# A minibinder against an alphaproteobacterial endonuclease

Target sequence: MAREYFVYILASQRNGTLYVGVTSDLSRRVWEHREGSSSGFTRKYGVTRLVCYESFQDIGDAIRREKVLKRWRRVWKLELIEAENPQWLDLYETLNC

Starting binder: QSEATRLDPSFRRLLRRARRRLERGELSPAEARRLYALIRRNLRRYIDRLPENADEAAEEAPSRIFRLLRAIHAAQ

All structures and binding outcomes here came from prediction, and none was measured.

## The second helix and the loop beyond it

The first candidate changed binder arginine 40 to alanine, arginine 44 to asparagine, aspartate 48 to methionine and serine 63 to threonine. Both arginines had formed salt bridges with target Glu54, Asp48 had paired with target Arg65, and Ser63 had grazed target Glu79. Together, the substitutions were predicted to weaken binding. No reliable pose emerged, perhaps because so much charge pairing went at once.

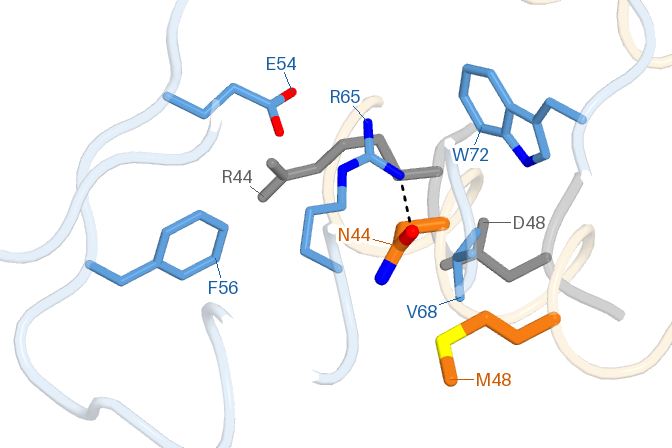
Arginine 44 to asparagine and aspartate 48 to methionine near target Glu54 and Arg65, with old side chains gray, new ones orange and target residues blue. Each close-up shows one of several predicted models, with close polar atoms joined by dashes; only those that persist from model to model count as bonds in the text.

Next came arginine 44 to histidine, isoleucine 47 to valine, leucine 50 to asparagine and serine 63 to glycine. Binder Ile47 had packed against target Trp72 and Trp76, and Leu50 against Trp76. The predicted hold was looser, and the pose uncertain. Thinner hydrophobic cover over the tryptophans may have contributed.

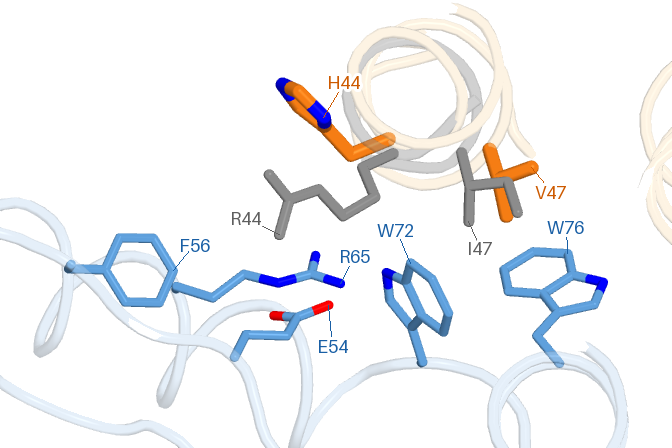
Arginine 44 to histidine and isoleucine 47 to valine, overlaid on the parent's pose near target Arg65, Trp72 and Trp76.

In the loop, binder Asp55 paired with target Arg73 and rested on Trp76. Changing aspartate 55 to serine lowered predicted affinity and left the placement unclear. Serine is short and neutral, so this parent probably depended on the salt bridge or the packing.

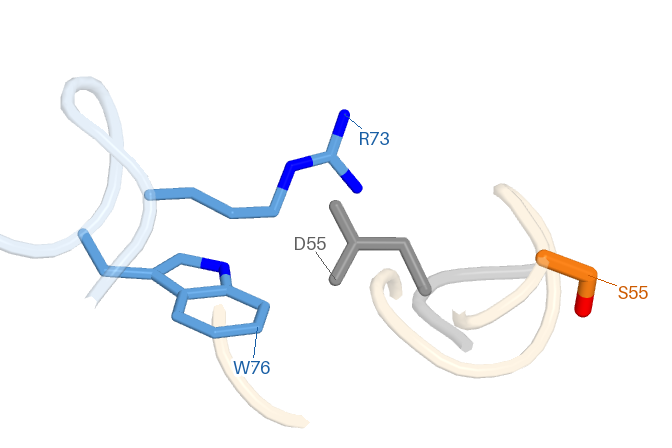
Aspartate 55 to serine, overlaid on the parent's pose beside target Arg73 and Trp76.

Another candidate combined leucine 35 to threonine, tyrosine 36 to arginine, arginine 40 to valine and phenylalanine 66 to leucine. Leu35 had no steady contact, Tyr36 hydrogen-bonded to target Glu84, and Phe66, on the third helix, lay against target Trp72, Glu79 and Leu80. The model made this a weaker binder than the parent, with no dependable pose. Losing either aromatic ring, or Arg40's pairing with target Glu54, could have been responsible.

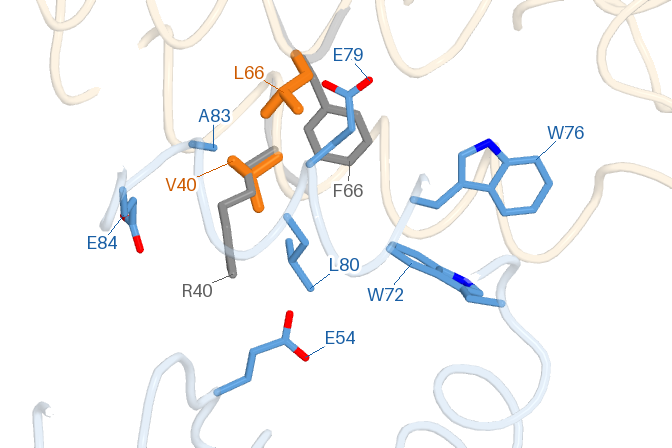
Phenylalanine 66 to leucine and arginine 40 to valine, overlaid on the parent's pose near target Glu54, Trp72 and Leu80.

Binder Arg44 paired with target Glu54 but also pressed against the like-charged target Arg65. With arginine 44 to isoleucine alone, predicted binding ended up far better. The isoleucine packed on target Trp72 and Leu80, and the gain probably came from relieving repulsion while covering hydrophobic surface. This candidate became the parent.

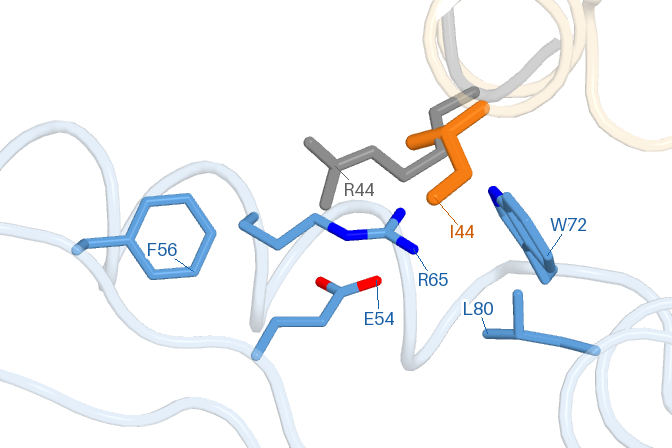
Arginine 44 to isoleucine among target Glu54, Arg65, Trp72 and Leu80.

## Around the target's tryptophans

In the new parent, binder Arg40 bridged target Glu54 and Glu84, while Asp48 met target Arg65, Val68 and Trp72. Glu52 only skimmed the target, and Arg70 had no steady partner. Arginine 40 to glycine, aspartate 48 to serine, glutamate 52 to arginine and arginine 70 to serine were together predicted to weaken binding greatly. No pose was convincing. Lost salt bridges and a helix loosened by glycine were both plausible causes.

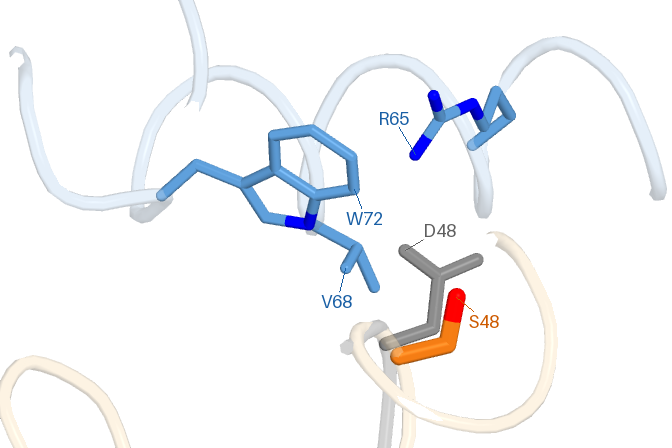
Aspartate 48 to serine, overlaid on the parent's pose near target Arg65, Val68 and Trp72.

The next substitutions were arginine 40 to proline, proline 51 to aspartate, phenylalanine 66 to methionine and arginine 70 to asparagine. Pro51 had brushed target Trp76, and Phe66 had packed on target Glu79 and Leu80. The computed hold was much looser, with no settled pose. Proline within a helix was an obvious suspect, though not tested alone.

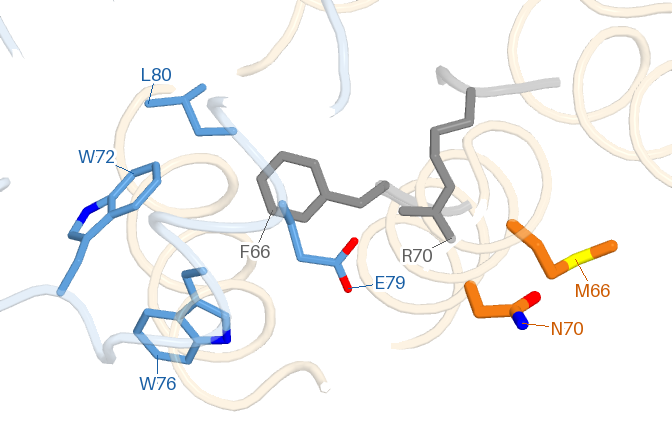
Phenylalanine 66 to methionine and arginine 70 to asparagine, overlaid on the parent's pose near target Glu79 and Leu80.

Phenylalanine 66 to histidine probed that same packing by itself. It sharply lowered predicted affinity, and the binder could not be placed reliably. A smaller, more polar ring probably made a poor partner for target Leu80.

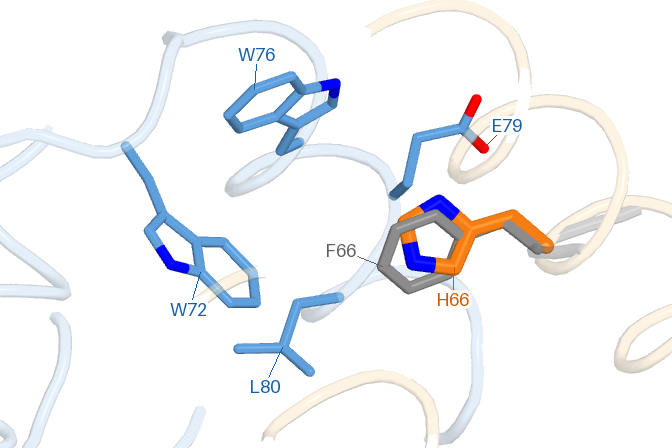
Phenylalanine 66 to histidine, overlaid on the parent's pose near target Trp72, Trp76, Glu79 and Leu80.

Aspartate 48 to phenylalanine replaced the acid that had paired with target Arg65 and hydrogen-bonded to Trp72. Carrying it, the binder was expected to be far weaker than the parent, and its pose was uncertain. Besides losing those polar contacts, it may have had too little room for the ring beside target Val68.

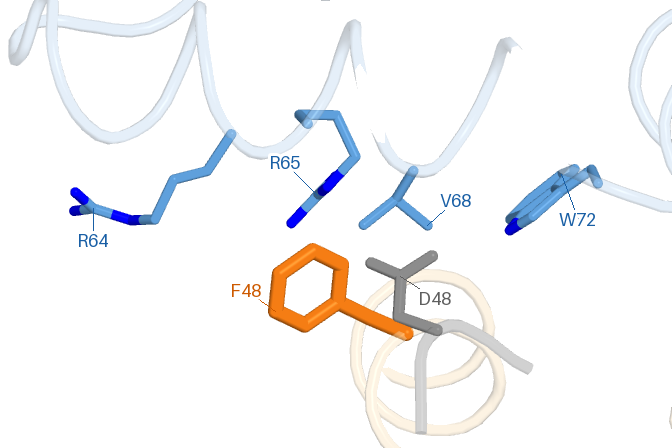
Aspartate 48 to phenylalanine near target Arg65, Val68 and Trp72.

One candidate joined isoleucine 44 to serine with aspartate 48 to glutamate, glutamate 52 to aspartate and aspartate 55 to glutamate. Ile44 had covered target Trp72 and Leu80, and Asp55 now only packed on target Trp76. Predicted binding ended up far worse, without a clear pose. The acids kept their charge, so their altered reach or the loss of Ile44's packing may have mattered.

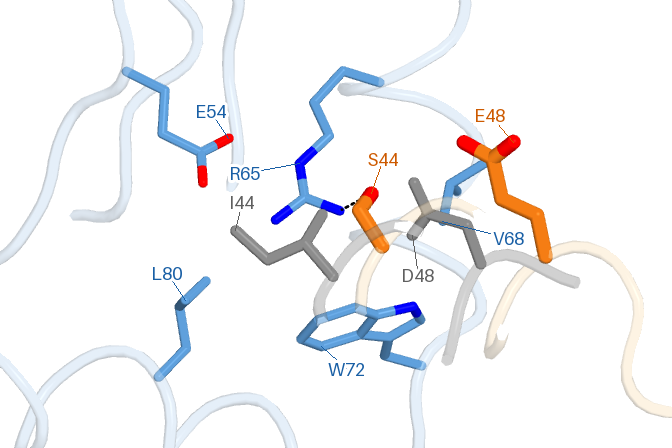
Aspartate 48 to glutamate and isoleucine 44 to serine near target Arg65, Trp72 and Leu80.

Leucine 50 to glutamine, glutamate 52 to glutamine, asparagine 53 to tyrosine and proline 62 to alanine followed. Leu50 and Pro62 had packed on target Trp76, while Glu52 and Asn53 made little or no contact. The set was predicted to weaken binding. Ala62 still met Trp76, but Gln50 only grazed it, and Gln52 and Tyr53 only brushed target Arg73. Binder Glu59 gained a salt bridge to Arg73, which apparently did not make up for the poorer packing.

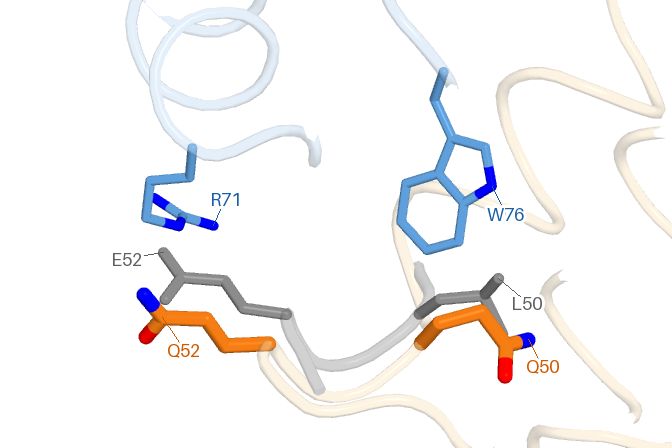
Glutamate 52 to glutamine and leucine 50 to glutamine near target Arg71 and Trp76.

The next candidate carried arginine 40 to glutamine, isoleucine 47 to aspartate, aspartate 48 to glutamate and leucine 69 to isoleucine. Ile47 had sat against both target tryptophans, and Leu69 had lightly touched target Ala83. The modelled hold was far looser, and no pose was trustworthy. Putting a charge against the tryptophans was probably costly, as neutralizing Arg40 may have been.

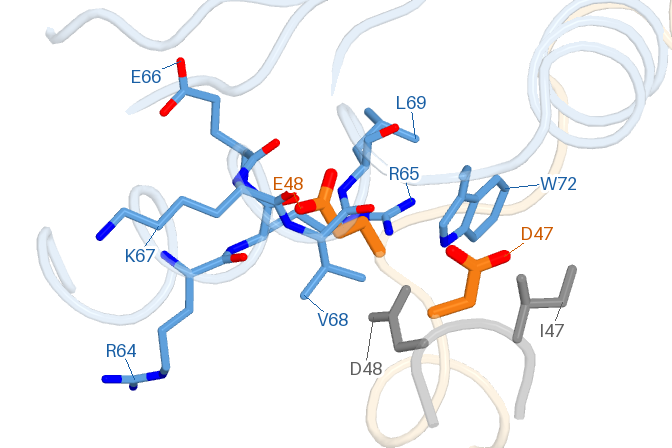
Isoleucine 47 to aspartate and aspartate 48 to glutamate, overlaid on the parent's pose near target Arg65, Val68 and Trp72.

Proline 29 to alanine, isoleucine 47 to methionine, proline 62 to isoleucine and phenylalanine 66 to tyrosine came together. Pro29 had no steady contact, while the others lined the target's Trp72, Trp76 and Leu80 patch. Predicted affinity fell steeply, leaving the pose unresolved. The replacements were largely hydrophobic, which suggested that shape mattered here too.

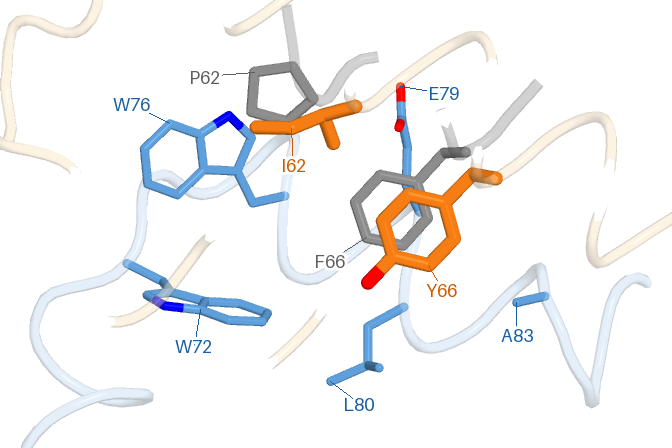
Phenylalanine 66 to tyrosine and proline 62 to isoleucine near target Trp72, Trp76 and Leu80.

Arginine 40 to glutamine was then combined with isoleucine 47 to tryptophan, leucine 50 to arginine and leucine 69 to threonine. These positions had touched the target's Glu54 and Glu84, its tryptophans and, faintly, Ala83. The candidate was predicted to be a much weaker binder than the parent. With no reliable pose, the contacts could not say why.

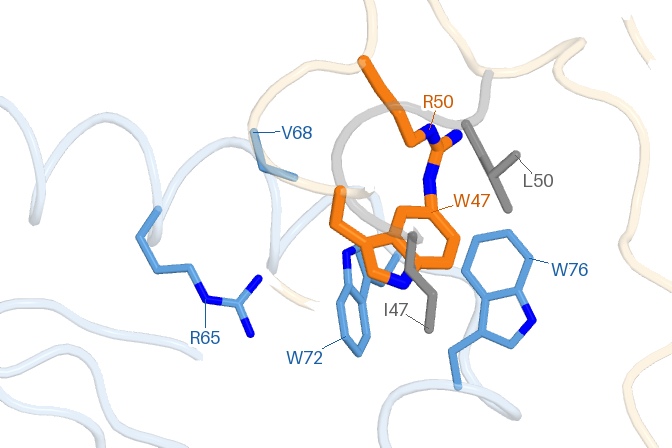
Isoleucine 47 to tryptophan and leucine 50 to arginine, overlaid on the parent's pose near target Trp72 and Trp76.

Isoleucine 47 to tryptophan was also tried alone, at its seat against target Trp72 and Trp76. Computed binding ended up far worse, again with no firm pose. The indole was probably too large for the space, which could also have accounted for the preceding result.

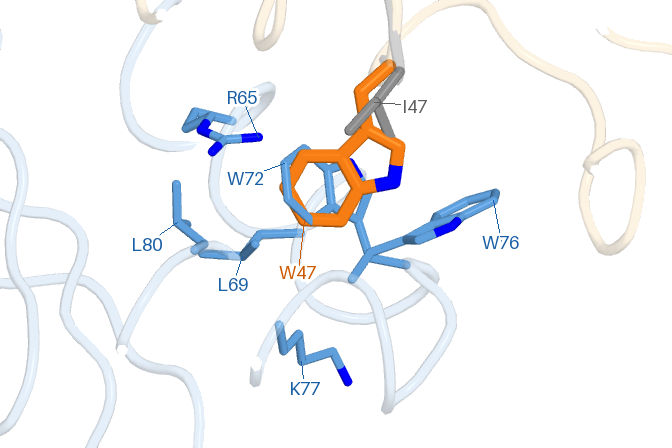
Isoleucine 47 to tryptophan, overlaid on the parent's pose near target Trp72, Trp76 and Leu80.

## Target Arg65 and the edge around Ala83

Serine 28 to threonine, isoleucine 44 to aspartate, aspartate 55 to serine and histidine 73 to asparagine made up another candidate. Ser28 had no steady contact, Ile44 packed on target Trp72 and Leu80, Asp55 rested on target Trp76, and His73 skimmed target Ala83. The combination was predicted to improve binding and became the parent.

Binder Asp44 formed a salt bridge with target Arg65, while Asp48 lost its pairing there and its other contacts. Binder Asn73 hydrogen-bonded to the backbone of target Ala83, and Thr28 and Ser55 made no steady contact. Binder Glu59 now paired with target Arg73, perhaps explaining why Ser55, costly earlier, was tolerated. No single substitution could be credited, but aspartate, like isoleucine, avoided a positive charge at position 44.

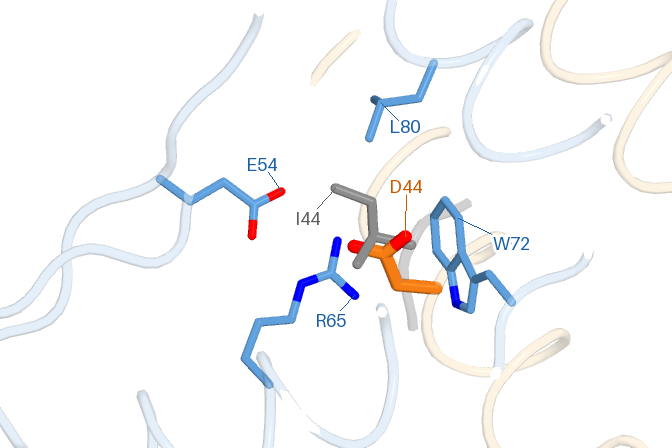
Isoleucine 44 to aspartate among target Glu54, Arg65, Trp72 and Leu80.

From that parent came arginine 40 to lysine, aspartate 44 to isoleucine, glutamate 59 to histidine and arginine 70 to tyrosine. Arg40 had bridged target Glu54 and Glu84 but lay close to target Arg65, Asp44's partner. Glu59 had engaged target Arg73 and Trp76, and Arg70 had met target Glu82 and Ala83. The predicted hold was tighter, and all these substitutions were kept.

Lys40 retained the salt bridges without crowding target Arg65, and Ile44 packed on Arg65 and target Trp72. His59 lay against target Arg73 and Trp76, preserving a backbone hydrogen bond to Trp76. Tyr70 packed on target Ala83 and Pro86, and binder Ser63 gained a hydrogen bond to target Glu79. Better packing and less repulsion plausibly outweighed the salt bridges given up, though the contributions could not be separated.

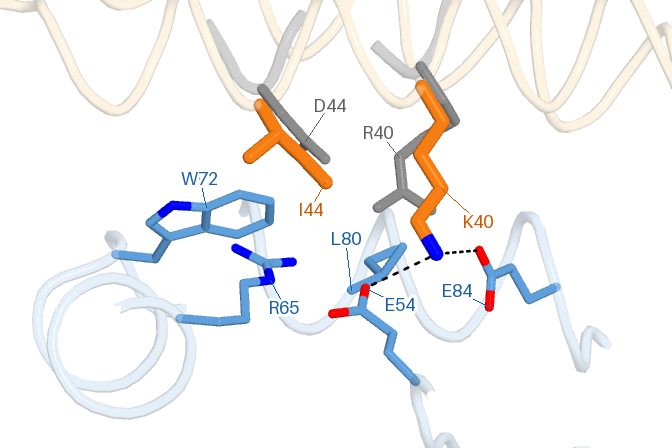
Arginine 40 to lysine and aspartate 44 to isoleucine near target Glu54, Arg65, Trp72 and Glu84.

## The whole interface

That candidate was the best overall, with a confidently modelled interface and far better predicted binding than the start.

Its sequence: QSEATRLDPSFRRLLRRARRRLERGELTPAEARRLYALIKRNLIRYIDRLPENASEAAHEAPSRIFRLLYAINAAQ

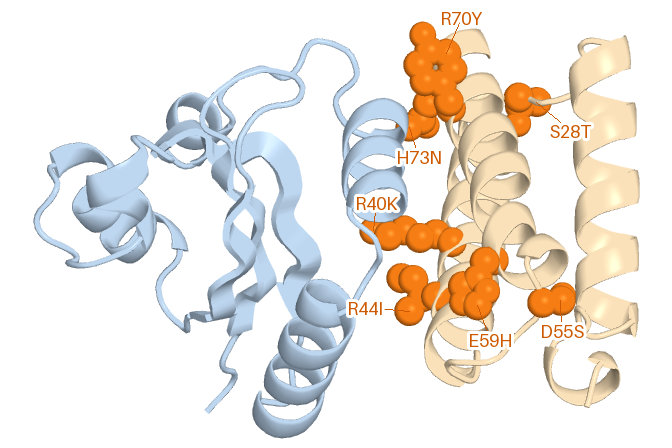
The final complex, with the target pale blue, the binder pale orange and side chains that differ from the start as orange spheres.

The predictions favored closely fitted hydrophobic cover over target Trp72, Trp76 and Leu80, supplied by binder Ile47, Leu50, Pro62 and Phe66. Tryptophan at 47 and histidine at 66 were each very costly alone. At position 44, beside target Arg65, isoleucine gave the clearest gain over arginine, and aspartate was also accommodated.

Around that core, the predictions favored a positive side chain at binder position 40 for target Glu54 and Glu84, and a small acid rather than a bulky ring at 48. Tyr36, Ser63 and Asn73 supplied hydrogen bonds, and His59 and Tyr70 added ring packing, although none of these was tested alone. The things to avoid, by these models, were positive charge crowding target Arg65, oversized side chains at 47 and 48, and polar replacements at 47, 50 and 66.